Scientist: The target is the ribosome maturation factor RimM, from the Bacteroidota/Chlorobiota group.

Target sequence: MTLYALGKVGRSYGIKGQFKFKPFIDHRRRLLTLSKIYIGPSEKEAVPYEMMDVRFSRDGIIFRVRDIFTREQAKALNGQYIFVDENNVIKPPEGHYYIHDIVGCMVSYGRKKLGKVIDVHRRREGFAQDIWVIEGDPEIWIPVLPAYIKSVDIKKKKIVIQNADGFLPEKKK

Starting minibinder sequence: SIIEEFKEFLKTPSSKKEAKEKLAELYHKFMDELEEEAEKSKKPISLSELIKFNPEFNEFFRLMFKKLKELNQ

Co-folded model of the target and the binder:
Amino acid sequence: MTLYALGKVGRSYGIKGQFKFKPFIDHRRRLLTLSKIYIGPSEKEAVPYEMMDVRFSRDGIIFRVRDIFTREQAKALNGQYIFVDENNVIKPPEGHYYIHDIVGCMVSYGRKKLGKVIDVHRRREGFAQDIWVIEGDPEIWIPVLPAYIKSVDIKKKKIVIQNADGFLPEKKK
Amino acid sequence: SIIEEFKEFLKTPSSKKEAKEKLAELYHKFMDELEEEAEKSKKPISLSELIKFNPEFNEFFRLMFKKLKELNQ
Repeated sequence: MTLYALGKVGRSYGIKGQFKFKPFIDHRRRLLTLSKIYIGPSEKEAVPYEMMDVRFSRDGIIFRVRDIFTREQAKALNGQYIFVDENNVIKPPEGHYYIHDIVGCMVSYGRKKLGKVIDVHRRREGFAQDIWVIEGDPEIWIPVLPAYIKSVDIKKKKIVIQNADGFLPEKKK
Repeated sequence: SIIEEFKEFLKTPSSKKEAKEKLAELYHKFMDELEEEAEKSKKPISLSELIKFNPEFNEFFRLMFKKLKELNQ
């Protein structure tokens, strides 16, 4: 089982065991699809919790999990990491990247180098996936879905896309 | 419809920034509609399958790229 770090537990919220979530990744929509998270000071020490509710407000992102009932229990978790099981995340495989890690990656399609990612459109709410904007004339907008993203190598700053003809300008020319 | 909303937007001059913000808004609005359709399905269906076979979404992308090319000129 491979755990994927999403962020940290923040301050307790209210008196019923809720707490703020401090994300590492700006992927707010995907939080609504989580049924189980792991909380701990490290991956090895992380304990599973069932997700009961996720709320978005001007005060940030608020989590409620099963079996945390009091402010003191929530305070005890403050500063710990929140992980998810890679297999239980409803995602395209590449959906958990930091924006700053993706911007600047060179994108290839077949043998052709298209250009670098210059922007990421990420919606604060809704089920919409990220859009990667690739430099070009015109720029190219690719939805970040498994069908279109073949591989991502953050260390080498390389992205390979596939099946993307429909998202390229001038389909035949 | 989203295509009609886009065509109406194109009738009025806009800054490059305003146009890109509108395009992103309409793109996400389209994805919301497709995702809602997927959620109402009792059988598993991926969002990418809905996109691939949706002719209105394909037309949106053709219009979008035409506009993006105009903004770069």

Every structure and binding effect discussed here is computed, not measured.

What does L23P do to the starting design?

Colleague: The calculation disfavors it. Binder Leu23, in helix 2, rests against target Trp141, whereas the proline design has no reliably predicted pose. Proline lacks the backbone NH that a helix needs, so it may disturb the helix as well as that contact.

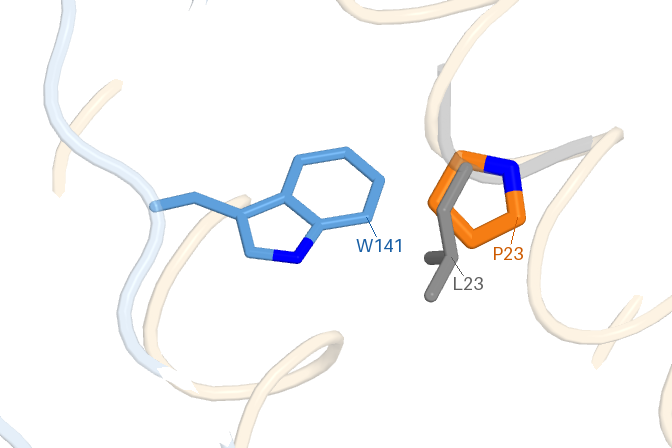
L23P laid onto the earlier pose near target Trp141, with the old side chain gray, the new one orange and target residues blue. The close-ups each come from a single predicted structure, whose polar contacts are dashed; the description keeps to bonds found in a majority of the models.

Scientist: What about M64I?

Colleague: It is disfavored. Binder Met64, in helix 4, also lies against target Trp141, and with isoleucine the binder's placement becomes uncertain. Perhaps the site suits a flexible, unbranched chain.

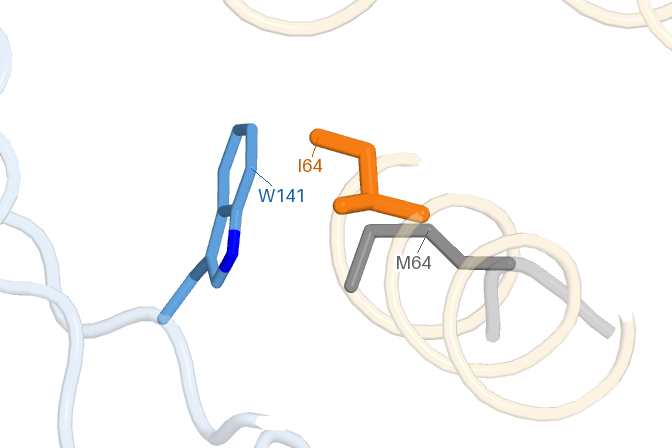
M64I beside target Trp141.

Scientist: And L23F?

Colleague: The calculation disfavors this too, and no dependable pose emerges. Phenylalanine is hydrophobic and tolerates helices, so leucine's size and shape seem to matter next to target Trp141. The starting design remains the reference.

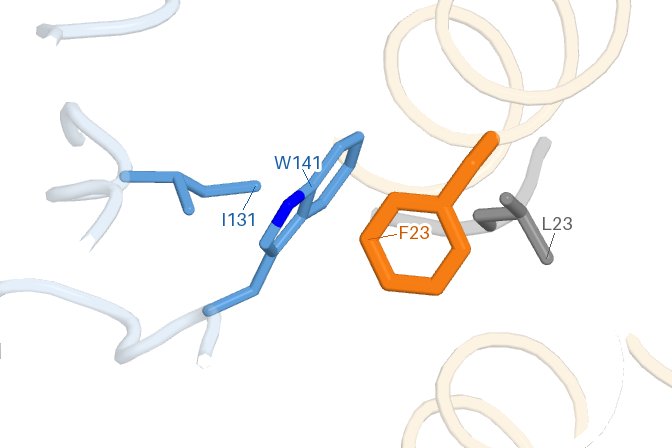
L23F with target Ile131 and Trp141.

Scientist: How does Y27F+F65Y fare?

Colleague: It is favored and becomes the reference. In binder helix 2, Phe27 keeps tyrosine's contacts with target Ile131 and Pro143 and adds Trp141. In helix 4, Tyr65 stays against target Pro138, Leu168 and Pro169, reaches Ile140, and hydrogen-bonds to the backbone of Trp141 and Phe167. A hydroxyl plausibly suits a spot with backbone partners better than a nonpolar patch, though the two edits cannot be credited separately.

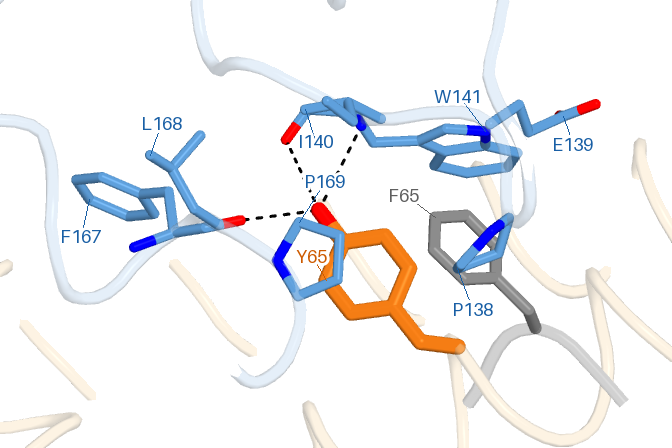
F65Y among target Pro138, Ile140, Trp141, Phe167, Leu168 and Pro169.

Scientist: What happens with H28F?

Colleague: The calculation favors it, and the reference now includes it. Binder His28, in helix 2, touches target Arg123, Ala128 and Ile131 and hydrogen-bonds to the Gln129 backbone. Phenylalanine gives up that bond and Ala128, but lies against His121, Arg122, Arg123, Gln129 and Ile131. Broader coverage by a nonpolar ring appears to outweigh the lost bond.

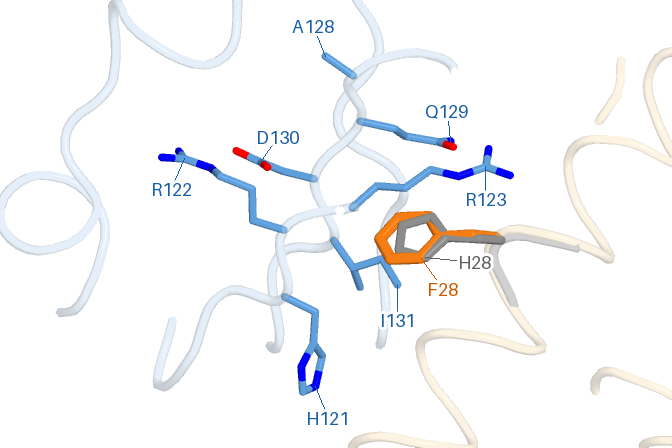
H28F with target His121, Arg122, Arg123, Gln129 and Ile131.

Scientist: And E36D+L68R+K69R?

Colleague: That combination is disfavored. Binder Asp36 in helix 2 and Arg69 in helix 4 preserve the salt bridges to target Arg29 and Asp137, respectively. Arg68 still touches target Trp141 but swaps leucine's packing against Glu139 for a hydrogen bond to its backbone. Binder Lys20 loses its salt bridge to that glutamate, and binder Lys52 leaves target Asp165 and Gly166. Those losses may contribute, but no single edit can be blamed.

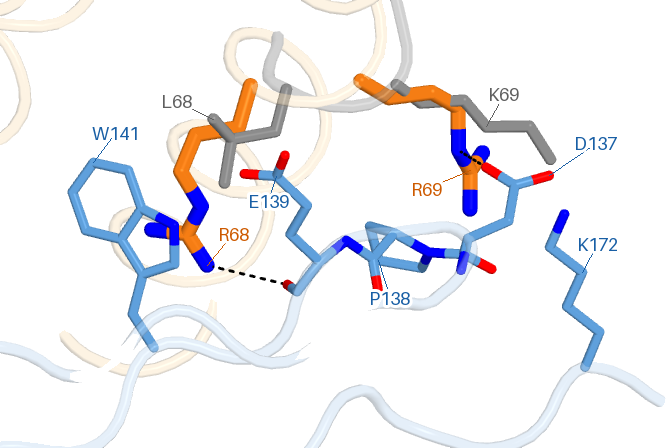
L68R and K69R near target Asp137, Glu139 and Trp141.

Scientist: What comes of F27M+M31Q+E39L?

Colleague: The calculation disfavors these helix 2 edits. Binder Met27 holds target Ile131 but loses Trp141 and Pro143. Binder Met31 lies against target Pro143 and Phe167, whereas glutamine moves to Ala128 and Gln129, bonding to the latter's backbone. Binder Leu39 stays by target Arg28 and Phe56 but cannot form glutamate's salt bridge to Arg28. The lost nonpolar coverage and the lost charge pair could both matter.

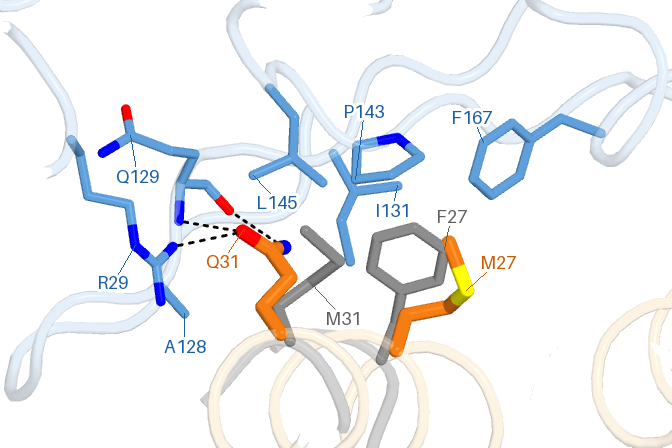
F27M and M31Q with target Ala128, Gln129, Ile131, Pro143 and Phe167.

Scientist: How about M64F?

Colleague: It comes out disfavored. Binder Phe64 touches target Trp141 just as methionine does, and binder Glu35 even gains a salt bridge to target Arg29, so the contacts do not explain it. As with isoleucine, a less adaptable side chain may fit poorly here.

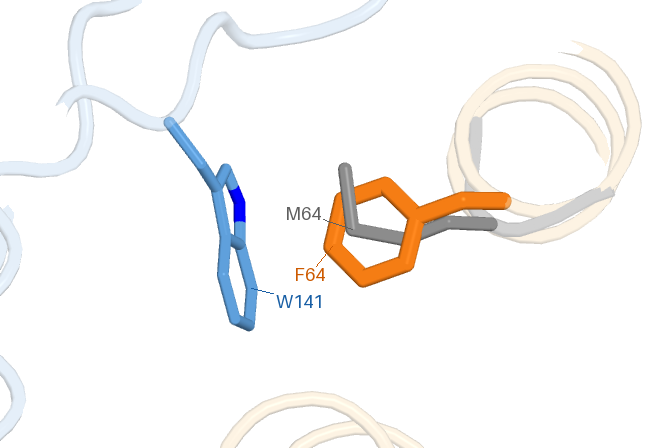
M64F beside target Trp141.

Scientist: What does F27M+E39Y give?

Colleague: A design the calculation disfavors. Binder Met27 keeps target Ile131 and Pro143 but loses Trp141. Binder Tyr39 retains the contacts with target Arg28 and Phe56 and a backbone hydrogen bond to Arg58, without the Arg28 salt bridge. Both designs with Met27 also remove Glu39, so the two effects remain entangled.

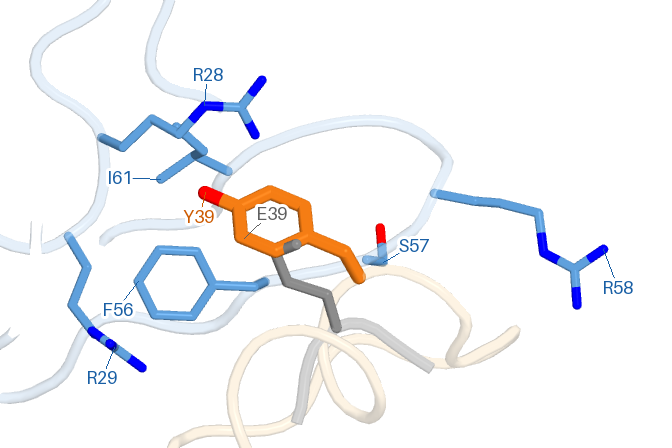
E39Y near target Arg28, Phe56 and Arg58.

Scientist: And A38V+Y65F?

Colleague: This pair is disfavored. Binder Val38, in helix 2, touches target Phe56 as alanine does. Returning binder position 65 to phenylalanine removes the hydrogen bonds to the target's Trp141 and Phe167 backbone, along with the Ile140 contact. That fits a useful role for the hydroxyl, although valine may share the cost.

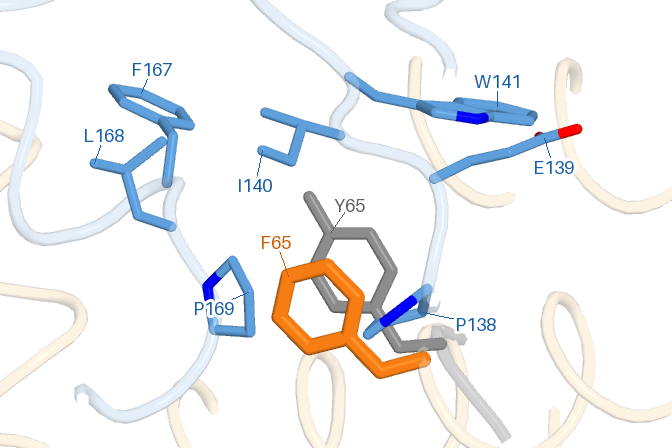
Y65F among target Pro138, Ile140, Trp141, Phe167, Leu168 and Pro169.

Scientist: What is the effect of K42R?

Colleague: The calculation is essentially indifferent, so the reference stands. Binder Lys42 sits in a loop against target Arg58, putting two positive charges close together. Arginine preserves both the contact and the likely repulsion.

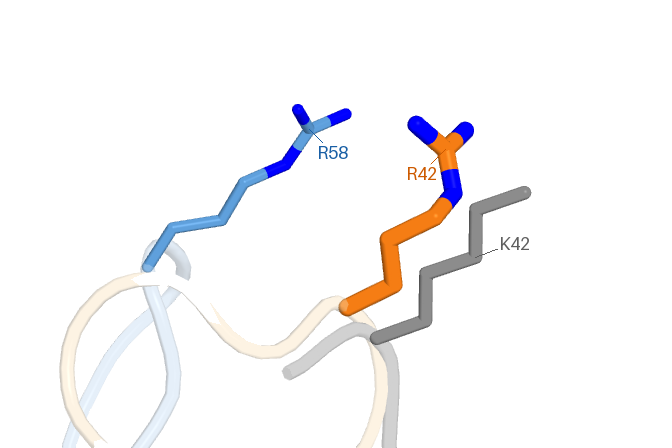
K42R beside target Arg58.

Scientist: And K42N?

Colleague: It is neither favored nor disfavored, and Lys42 stays. Asparagine removes the like-charge pairing with target Arg58 but makes no lasting target contact. Either those effects cancel or this loop position matters little.

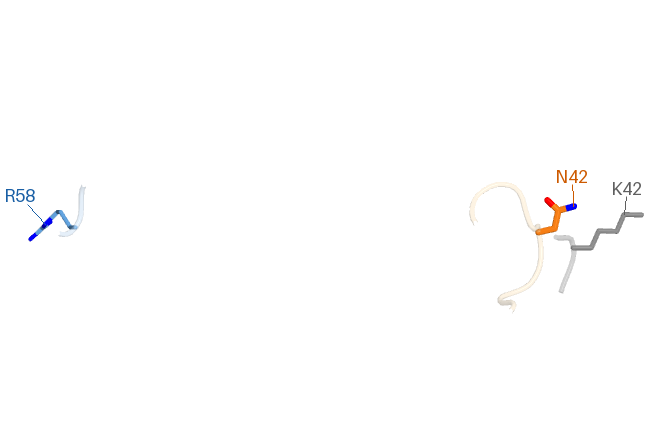
K42N near target Arg58.

Scientist: How does F61K turn out?

Colleague: It is favored by the calculation and joins the reference. Binder Phe61, in helix 4, rests on target Phe167. Lysine keeps that contact and adds a hydrogen bond to the target's Gly166 backbone. Its hydrocarbon stem can probably stand in for the ring while its amino group reaches a carbonyl. Nearby, binder Leu47 and Ser48 gain contacts with target Leu145 and Tyr148, respectively, although binder Met31 leaves Phe167.

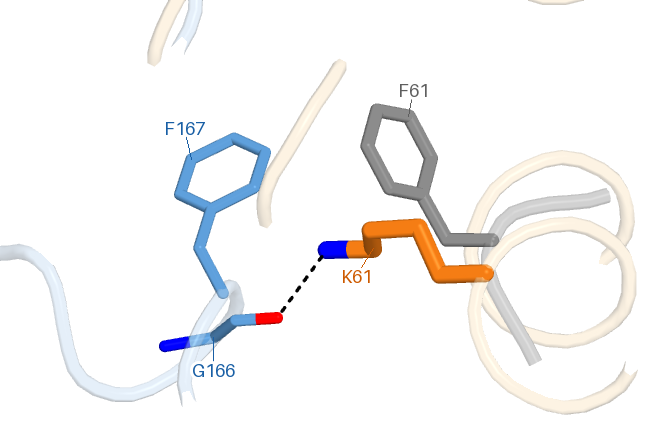
F61K with target Gly166 and Phe167.

Scientist: What about K20N+F28Y+P44M?

Colleague: The calculation strongly disfavors it. The pose shifts, and binder Asn20, in helix 2, only grazes target His121, Glu139 and Trp141, without lysine's salt bridge to Glu139. Binder Tyr28 hydrogen-bonds to the target's His121 and Gln129 backbone but leaves Arg122. Binder Pro44, in a loop, nestles against target Tyr13, Ser57 and Ile62, while methionine finds no stable partner. The culprit is unresolved, but new hydrogen bonds evidently do not guarantee a better design.

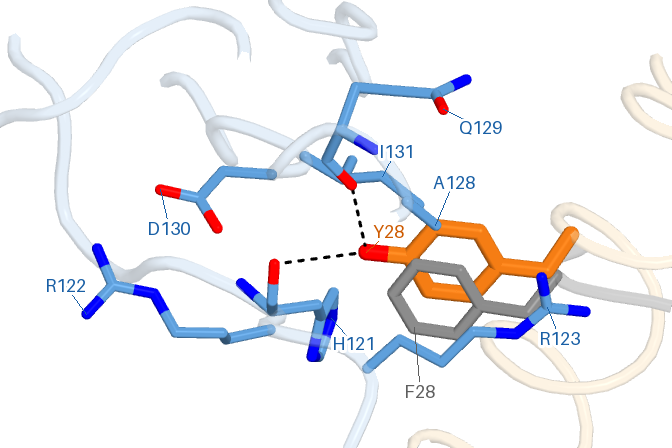
F28Y with target His121, Arg122, Arg123, Gln129 and Ile131.

Scientist: And A38K?

Colleague: This edit is favored, giving a new reference. Binder Ala38 touches target Phe56, whereas lysine has no persistent target contact, and binder Asp32 and Glu35 lose salt bridges to target Arg29. Meanwhile, binder Met31 regains target Phe167, binder Ser48 hydrogen-bonds to target Tyr148, and binder Lys61 bonds to the target's Leu168 backbone. The benefit seems indirect, perhaps from better seating around Phe167.

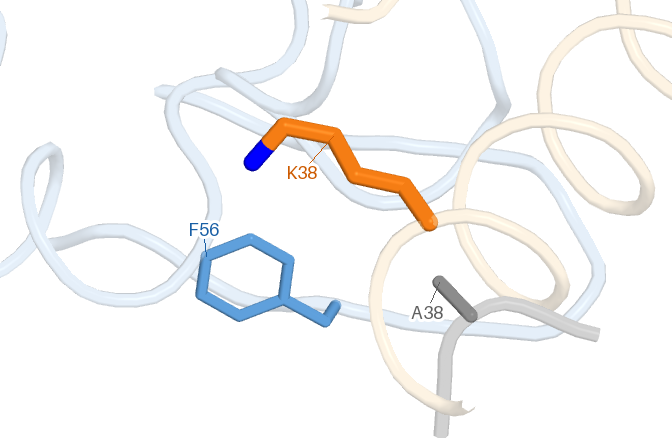
A38K near target Phe56.

Scientist: What does A24V+M31I+F53A do?

Colleague: The calculation favors it, and all three edits carry forward. In binder helix 2, Val24 keeps alanine's contacts with target His121 and Trp141, and Ile31 keeps methionine's with Pro143 and Phe167. Binder position 53, in helix 3, has no regular target contact before or after. Binder Lys20 now reaches target Trp141, and binder Leu34 meets target Phe167 as binder Phe57 leaves it. The branched side chains may fit more snugly, but no edit is isolated.

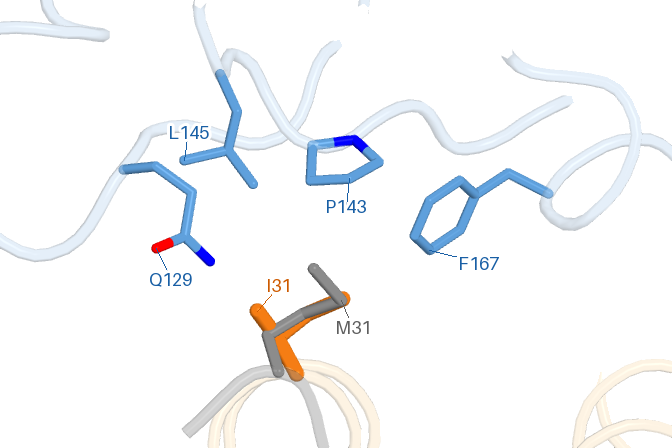
M31I with target Gln129, Pro143, Leu145 and Phe167.

Scientist: Which design is best overall?

Colleague: That last one, carrying A24V+Y27F+H28F+M31I+A38K+F53A+F61K+F65Y. The calculation strongly favors it over the start and predicts its interface with confidence.

Final sequence: SIIEEFKEFLKTPSSKKEAKEKLVELFFKFIDELEEEKEKSKKPISLSELIKANPEFNEFKRLMYKKLKELNQ

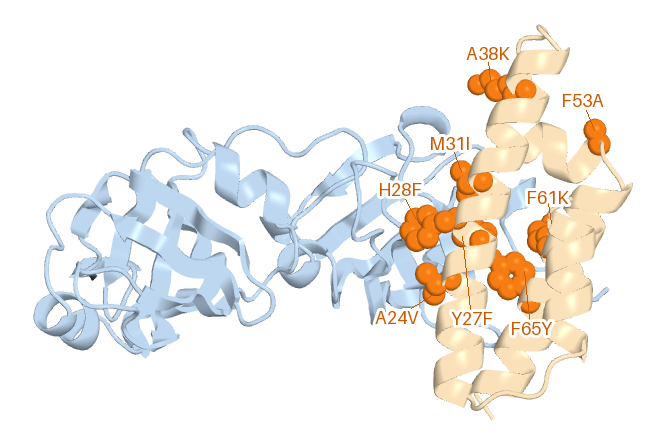
The whole final complex, with the target pale blue, the binder pale orange and side chains that differ from the start as orange spheres.

Scientist: So what does this target want from a binder?

Colleague: The predictions favor nonpolar coverage of target Ile131, Trp141, Pro143 and Phe167. The binder supplies it through Leu23, Val24, Phe27, Ile31, Leu34, Leu47, Ile51 and Leu68, with Phe28 covering target His121 through Arg123.

They also favor polar tips that reach the target's backbone: binder Lys61 toward Gly166 and Leu168, and, with less direct evidence, binder Tyr65 toward Trp141 and Phe167. Binder Ser48 bonds to the target backbone around Asp165. Modelled salt bridges join binder Lys20, Asp32 and Lys52 to target Glu139, Arg123 and Asp165, respectively, though none is tested alone. Lysine is preferred over alanine at binder position 38, while position 42 tolerates arginine or asparagine.

On the binder, the predictions argue against proline or phenylalanine at 23 and isoleucine or phenylalanine at 64. More tentatively, since the evidence comes from combined edits, they discourage methionine at 27, glutamine at 31, arginine at 68, and giving up Lys20, Pro44 or the hydroxyl of Tyr65.